# Substitutions in a nanobody designed against a PTS EIIA domain

A histidine on one of its strands marked the binding site of the target, a PTS EIIA type-1 domain-containing protein from Actinomycetes. Aliphatic side chains lay nearby, and the surrounding loops carried both acidic and basic residues. The binder was a nanobody of 112 residues. All structures and binding effects described here were computed rather than measured, and may be mistaken.

Target sequence: MTFTIYAPLSGTVEALSAVPDPVFSQEIIGPGFAIVPESEGAGATIDVADVGASTSDAGASADSLSIANAPISGTVHSLHPHAFAIKHRSGTGILVHLGIDTVNLKGEGFTVHASKGDAVKAGSPLITWDRSIARRAGLAVIVPVIALRPDVSMKLLVKPGTFVRAGVAIAECWEL

Starting nanobody sequence: EVQLVESGGGLVQAGGSLRLSCVASGIDIEYYPMAWYRQPPGNERDWVATIYFGFTFYADSVKGRFTVSRDNAKNTLYLQMNSLEPEDTATYYCWDYGNKIWGQGTLVTVSS

Co-folded model of the target and the binder:
Amino acid sequence: MTFTIYAPLSGTVEALSAVPDPVFSQEIIGPGFAIVPESEGAGATIDVADVGASTSDAGASADSLSIANAPISGTVHSLHPHAFAIKHRSGTGILVHLGIDTVNLKGEGFTVHASKGDAVKAGSPLITWDRSIARRAGLAVIVPVIALRPDVSMKLLVKPGTFVRAGVAIAECWEL
Amino acid sequence: EVQLVESGGGLVQAGGSLRLSCVASGIDIEYYPMAWYRQPPGNERDWVATIYFGFTFYADSVKGRFTVSRDNAKNTLYLQMNSLEPEDTATYYCWDYGNKIWGQGTLVTVSS
């Protein structure tokens, strides 16, 4: 069975090799890609000189927020503040992992909008993520998106380095 | 420090069942890929099963007979082994892919 994976958030698509975690970059679990969220790299656009005596909490601005959506239609199989997996009707799971080692934030910066067992459509909002908290903790904010099955293939529909909006088709997945 | 301690091994007759446990400390196993491997006498360690975010994967030789699971409240990984065969005789190890840590192993002997 072949199905389409839609971008769970806006950002720049990269190969899994760009992820600083061997579990993802070495494809130990399954194939995939990564997304560098929109406004990363430019997220420190607040110039201290320009801002002057601004409040220290300005880092929680809308520019630091991402909404992570379901990348496929299916059932929410696992859902945590920092990651979720949607089970396709074929039985293949797709994991979206928000940042690296972000489990160590113990839910800080994440707002969950769904529950395990929910039926969702591609594009359903699942987690709102304030990336500034991960960034201040020194954690990578890149988002791996992987198949939770080593016997599947995944083909990107865009080249690495391409910017995508949430909800656009970015990959196809099928059983080998 | 991360530690994995396996238990539940022993001697069992062919066709029998055993349940292995791996108690973890220093990590929450719920969030990391965790696996069982086994080392038959005089052989290399072979992959048996993996669990990650509630999805499970099995070597062909154990598919349908073994079930990997976890109890997050006890921070414990399990391997339920049914319909055991003499070829399942091995030392069974718990593996944490994230921290690259092995447990000490638990011996399973399946007699004919």

Residues were numbered sequentially along each chain, not by an antibody scheme. Each step made substitutions in the nanobody and was compared with the parent sequence, meaning the best design up to that point.

## Step 1: Glu30Thr and Tyr52Met

Glu30, in CDR1, rested against target His80, while Tyr52, in CDR2, lay on target Ile29, Leu95 and Leu148. Binding computed for Glu30Thr with Tyr52Met was far weaker, and the pair was discarded. The variant could not be placed reliably on the target. Removing an aromatic ring from a hydrophobic patch was a plausible cause, but the substitutions were not separated.

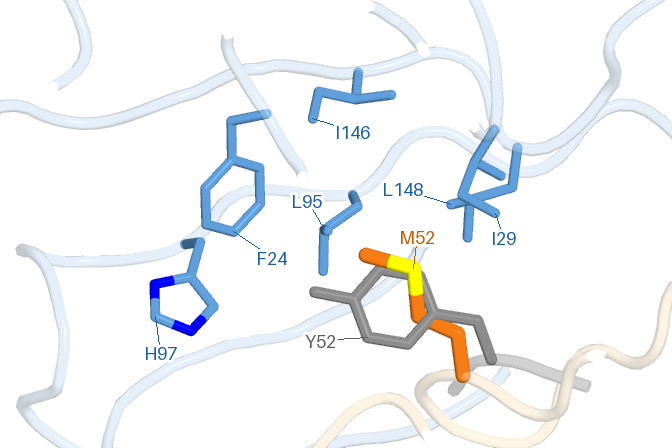
Tyr52Met near target Ile29, Leu95 and Leu148, with the old side chain in gray, the new one in orange and target residues in blue. Each close-up shows one of several predicted models, with close polar atoms joined by dashes; the text follows the consensus of the predictions, so the two can differ.

## Step 2: Glu30Leu and Tyr32Trp

Both substitutions fell in CDR1, where Glu30 met target His80 and Tyr32 grazed target Val103 and Asn104. For this variant, predicted affinity fell, and the parent sequence was retained. Leu30 still lay against His80, whereas Trp32 only brushed target Asp101. The larger ring apparently found no snug surface, although the lost charge at position 30 may also have mattered.

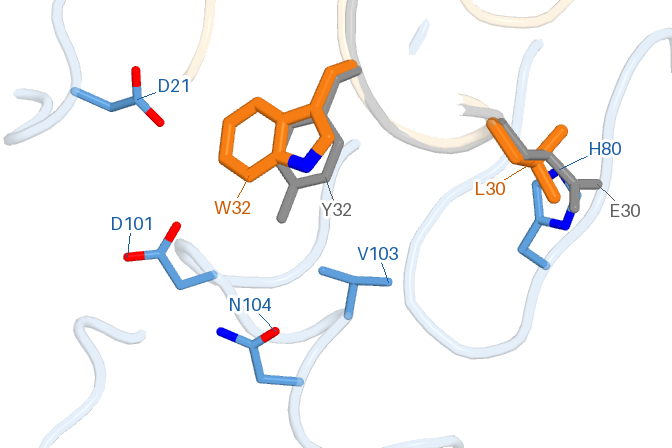
Glu30Leu and Tyr32Trp near target His80, Asp101, Val103 and Asn104.

## Step 3: Phe53Met

Phe53, in CDR2, formed a backbone hydrogen bond to target Ser78 and contacted Ser78, His80, Ala83 and Leu95. When assessed, Phe53Met outperformed the parent sequence in predicted binding and was carried forward. Met53 kept these interactions and also reached target Phe84 and Ala85, although binder Pro33 lost target Val23. A flexible thioether chain probably followed the strand surface better than a rigid ring.

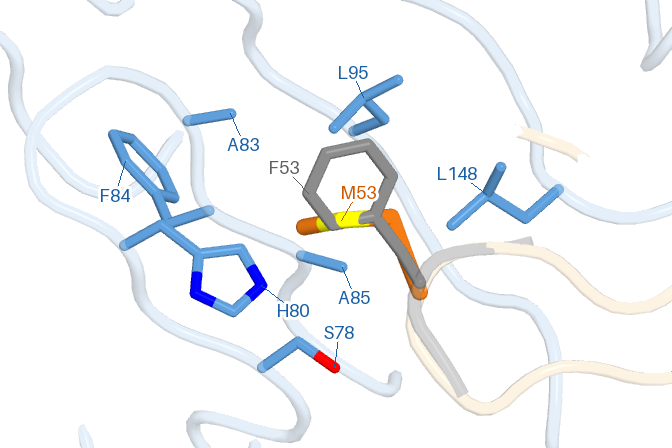
Phe53Met among target Ser78, His80, Ala83, Phe84, Ala85 and Leu95.

## Step 4: Tyr52Met and Phe57Met

These CDR2 rings shared target Ile29 and Leu148, with Tyr52 also touching Leu95 and Phe57 touching Arg149 and Pro150. Much weaker binding was computed for the double methionine variant, which was dropped.

Met52 kept the tyrosine's partners, but Met57 lost Pro150. Binder Tyr31 left target His82 and Val103, and binder Pro33 left Ile29. Meanwhile, binder Tyr97 reached target Val23, and binder Lys100 formed salt bridges with target Asp21 and Asp101. The nanobody seemed to have shifted toward CDR3 at the expense of CDR1.

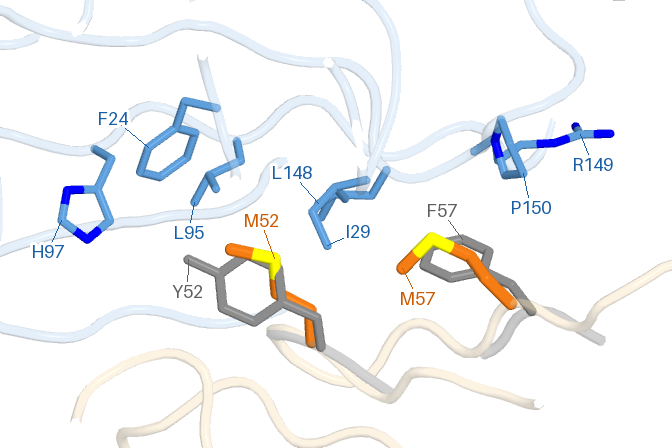
Tyr52Met and Phe57Met beside target Ile29, Leu95, Leu148, Arg149 and Pro150.

## Step 5: Asn99His

Asn99, in CDR3, had no lasting contact with the target. For the Asn99His variant, predicted affinity stayed about level, so the parent sequence stood. The histidine likewise found no partner, which suggested that this position lay outside the interface.

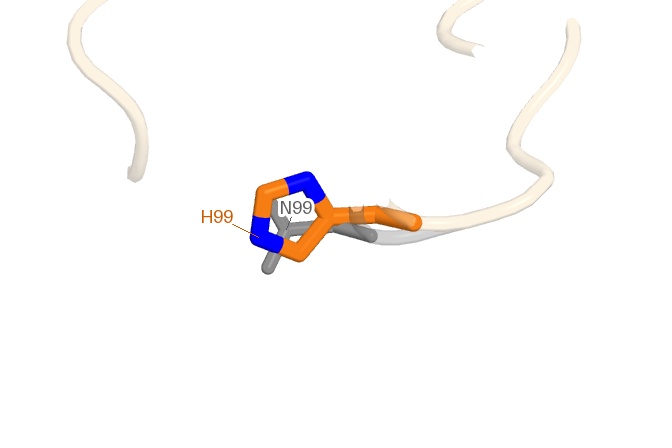
Asn99His, with no target residue near enough to be drawn.

## Step 6: Tyr31Glu and Tyr97Leu

Tyr31, in CDR1, covered target His80, His82 and Val103, and Tyr97, in CDR3, touched target Ile28. With Tyr31Glu and Tyr97Leu, the binder greatly underperformed the parent sequence in the prediction, and neither was kept. Leu97 still met Ile28, but Glu31 retained only Val103, and binder Phe57 lost target Ile29. A carboxylate was probably a poor cover for the histidine rings, though its effect was not isolated.

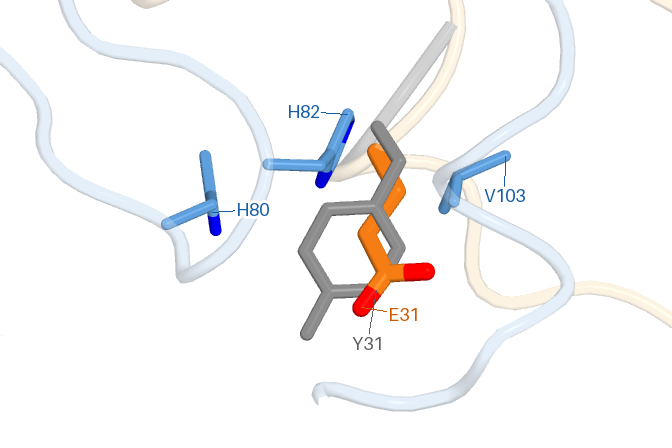
Tyr31Glu near target His80, His82 and Val103.

## Step 7: Tyr32Val

In the current parent sequence, Tyr32 of CDR1 leaned on target Val103. The computation for Tyr32Val gave weaker binding, and the tyrosine stayed. Valine made no persistent contact with the target, presumably because it was too short to span the gap.

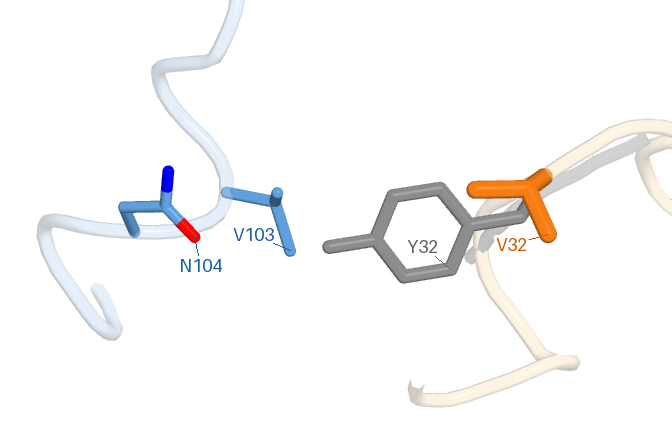
Tyr32Val near target Val103 and Asn104.

## Step 8: Phe55Leu

Phe55, in CDR2, lay against target His77, Lys87, Gly93 and Leu148. For the Phe55Leu variant, predicted affinity fell steeply, and the substitution was rejected. No dependable bound arrangement emerged. Because glycine leaves the backbone exposed, a flat ring may have fitted over Gly93 in a way that branched leucine could not.

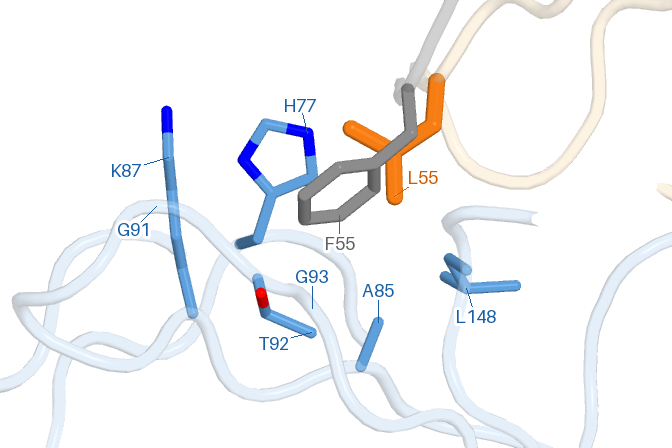
Phe55Leu near target His77, Lys87, Gly93 and Leu148.

## Step 9: Met53Ala and Phe57Met

Met53 spanned target Ser78, His80, Ala83, Phe84, Ala85 and Leu95, while Phe57 met target Ile29, Leu148, Arg149 and Pro150. On assessment, Met53Ala with Phe57Met underperformed the parent sequence in modelled binding and was set aside. Ala53 merely skimmed the surface, without the hydrogen bond to Ser78, and Met57 lost Leu148. The space vacated at position 53 was a likely cost, but either substitution could have contributed.

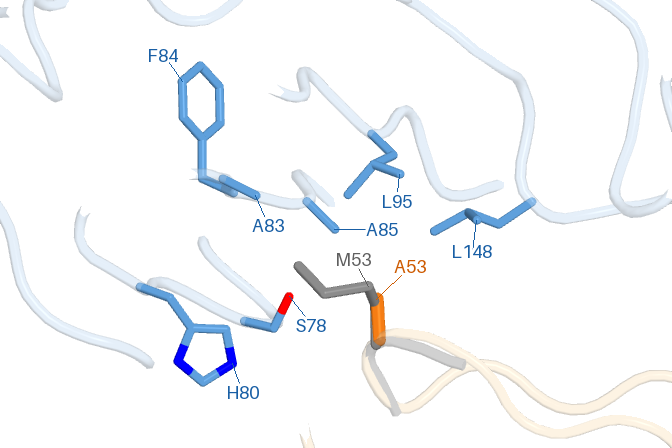
Met53Ala near target Ser78, His80, Ala83, Phe84, Ala85 and Leu95.

## Step 10: Phe57Thr

Phe57 reached from target Ile29 and Leu148 to the loop residues Arg149 and Pro150. Tighter binding was computed for Phe57Thr, which entered the parent sequence. Thr57 touched only Arg149 and Pro150, so added contact could not explain the gain. A small polar residue may simply have suited this charged edge better than a bulky hydrophobic one.

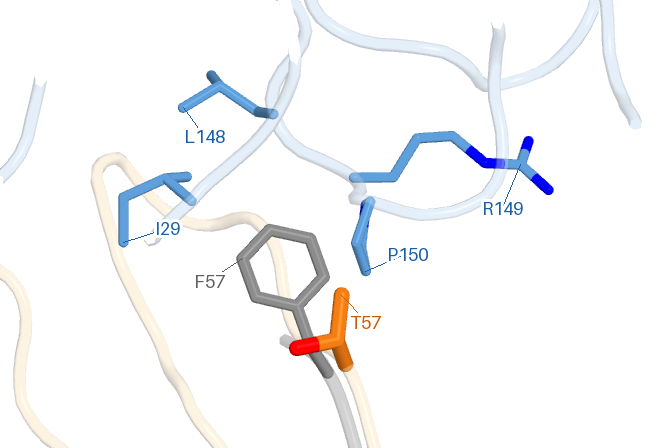
Phe57Thr beside target Ile29, Leu148, Arg149 and Pro150.

## Step 11: Tyr31Arg

Tyr31 still rested on target His80, His82 and Val103. For the Tyr31Arg variant, predicted affinity dropped sharply, and tyrosine was retained. Like the earlier glutamate, Arg31 held Val103 but lost both histidines. This surface therefore appeared to disfavor a charge of either sign, perhaps because of the cost of shedding water.

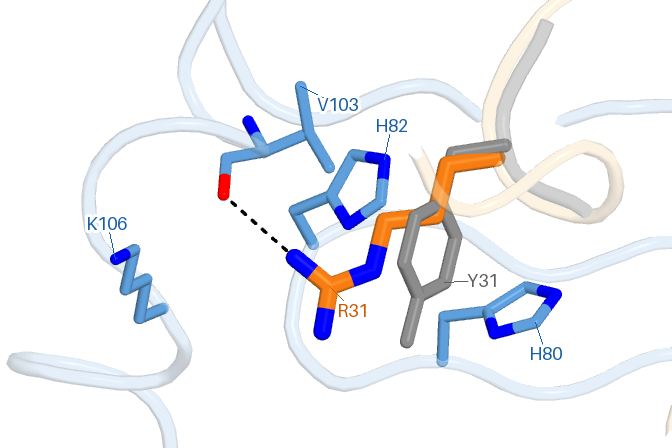
Tyr31Arg near target His80, His82, Val103 and Lys106.

## Step 12: Gly54Thr

Gly54, in CDR2, made a backbone hydrogen bond to target His77. When assessed, Gly54Thr fell far short of the parent sequence in predicted binding and was abandoned. Its position on the target was left uncertain. Glycine permits backbone angles that β-branched threonine resists, so the substitution may have distorted the CDR2 turn.

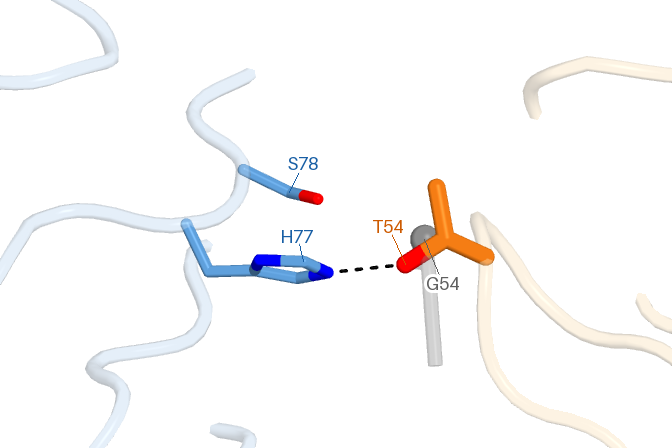
Gly54Thr beside target His77 and Ser78.

## Step 13: Tyr52Leu and Thr57Gln

Tyr52 covered target Ile29, Leu95 and Leu148, and Thr57 adjoined target Arg149 and Pro150. Binding computed for Tyr52Leu with Thr57Gln was much weaker, leaving the parent sequence unchanged. No trustworthy placement was obtained. Every variant lacking a ring at position 52 had now fared badly in the predictions, although each carried a second substitution.

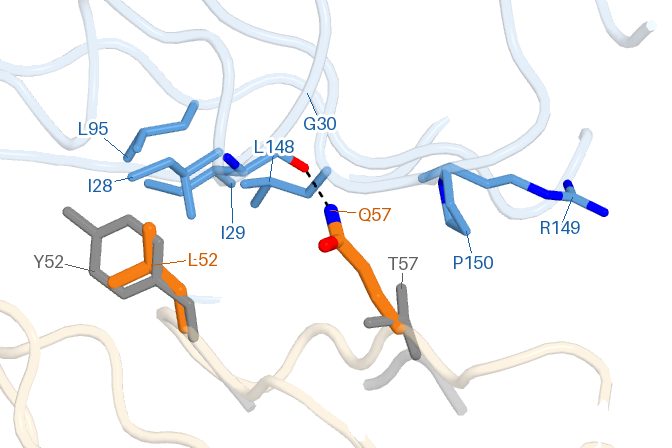
Tyr52Leu and Thr57Gln near target Ile29, Leu95, Leu148, Arg149 and Pro150.

## Step 14: Tyr52Trp

Here Tyr52, on target Ile29, Leu95 and Leu148, was replaced alone. For the Tyr52Trp variant, predicted affinity was essentially level, and tyrosine remained. Trp52 kept those partners and added target Val23 and Phe24, while binder Pro33 lost Ile29. The patch seemed to accept either aromatic residue, with the indole's extra reach perhaps offset by its neighbor's loss.

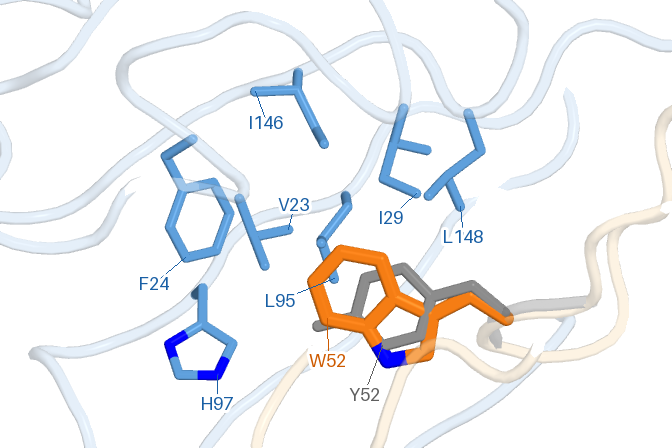
Tyr52Trp among target Val23, Phe24, Ile29, Leu95 and Leu148.

## Step 15: Tyr31Leu

Leucine took the place of Tyr31 over target His80, His82 and Val103. On assessment, this binder was predicted to perform like the parent sequence, and it was not adopted. Leu31 kept His80 and Val103 but not His82, and binder Tyr97 gained target Val23. A sizeable, uncharged, hydrophobic side chain apparently sufficed, even without a ring.

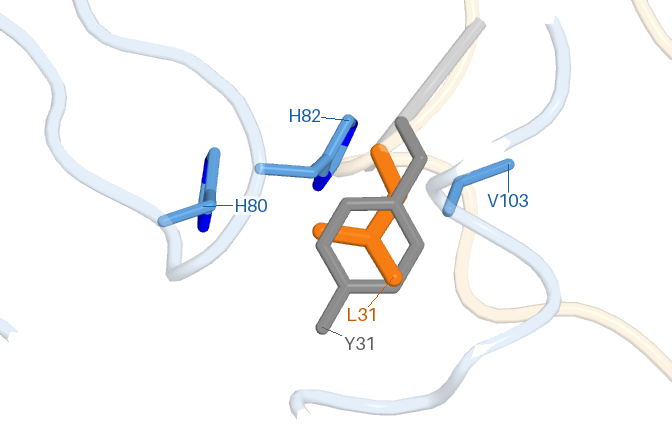
Tyr31Leu near target His80, His82 and Val103.

## Step 16: Gly98Lys and Asn99His

Neither Gly98 nor Asn99, both in CDR3, engaged the target consistently. The computation for Gly98Lys with Asn99His gave tighter binding, and both were carried forward. Lys98 formed salt bridges with target Asp21 and Asp101, and binder Pro33 regained target Val23, while His99 stayed free. Since Asn99His alone had been neutral in an earlier parent sequence, the gain probably came from placing a positive charge by these acidic loops.

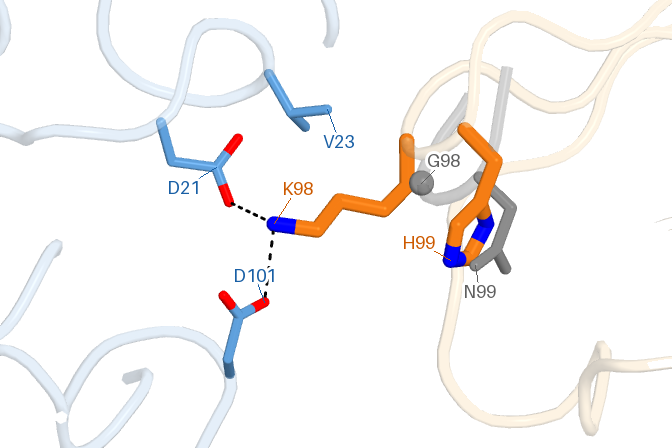
Gly98Lys and Asn99His, shown with target Asp21, Val23 and Asp101.

## Step 17: Gly54Thr

Gly54, whose backbone bonded to target His77, was replaced by threonine in the parent sequence that now carried Lys98. Predicted affinity for this variant fell markedly, and glycine was kept. Thr54 formed a hydrogen bond to target Ser78 in place of the bond to His77. Binder Met53 lost target Ala85, while binder Lys98 gained target Val23. As in step 12, a disturbed turn was the likely explanation.

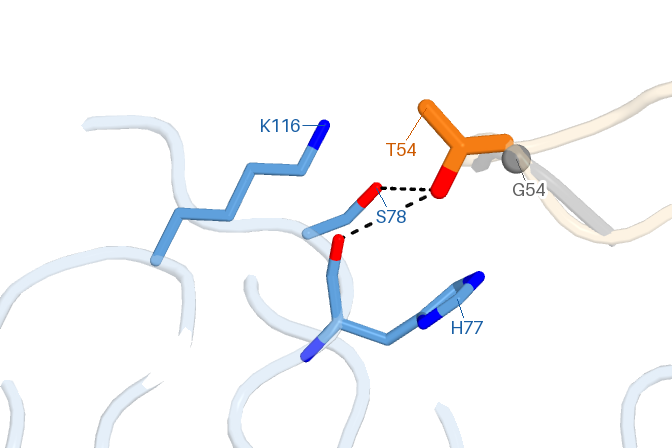
Gly54Thr near target His77, Ser78 and Lys116.

## Step 18: Tyr31Thr

Threonine was substituted for Tyr31, which lay on target His80, His82 and Val103. When assessed, Tyr31Thr underperformed the parent sequence in predicted binding and was not retained. Thr31 touched the same residues, so the contacts alone did not explain the decline. It may have buried less nonpolar surface than tyrosine or leucine.

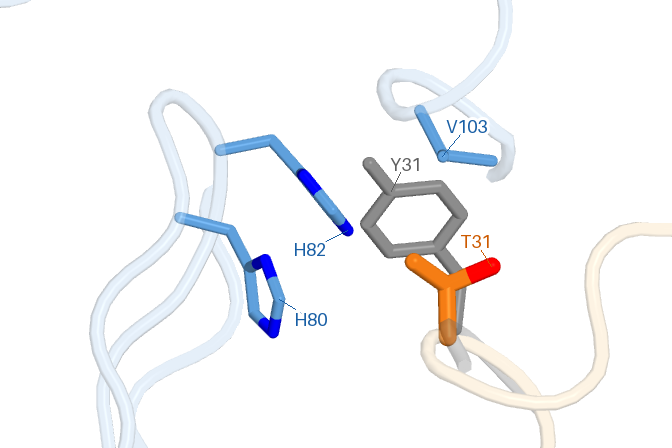
Tyr31Thr near target His80, His82 and Val103.

## The design carrying Phe53Met, Phe57Thr, Gly98Lys and Asn99His

The best design overall was the one produced in step 16. It was predicted to bind far better than the starting nanobody, and its interface was modelled with confidence.

Final nanobody sequence: EVQLVESGGGLVQAGGSLRLSCVASGIDIEYYPMAWYRQPPGNERDWVATIYMGFTTYADSVKGRFTVSRDNAKNTLYLQMNSLEPEDTATYYCWDYKHKIWGQGTLVTVSS

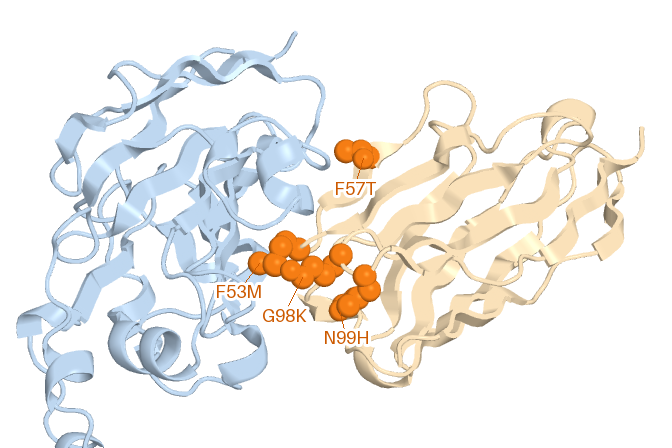
The whole final complex, with the target in pale blue, the binder in pale orange and the side chains that differ from the start as orange spheres.

## What the predictions favored

CDR2 carried the core of the modelled interface. The predictions favored tyrosine or tryptophan at binder position 52, over target Ile29, Leu95 and Leu148, and flexible methionine at 53, along the target surface from Ser78 to Ala85. They also favored glycine at 54, bonded to target His77, and phenylalanine at 55, against target Lys87 and Gly93. At 57, beside target Arg149 and Pro150, small polar threonine was preferred to phenylalanine.

In CDR1, position 31 called for a large uncharged residue, tyrosine or leucine, over target His80 and Val103, and tyrosine at 32 supplied the reach to Val103. In CDR3, the predictions favored a lysine at 98 to pair with target Asp21 and Asp101, while 99 accepted asparagine or histidine. Binder Glu30 and Tyr97 were never varied alone and Pro33 was never varied, so their requirements remained open.

The predictions argued against charged or small residues at 31, valine at 32, threonine at 54 and leucine at 55 and, less conclusively, against a nonaromatic residue at 52 or alanine at 53. More contact did not reliably mean tighter predicted binding, and matching each side chain's shape and charge to its part of the target appeared to matter more.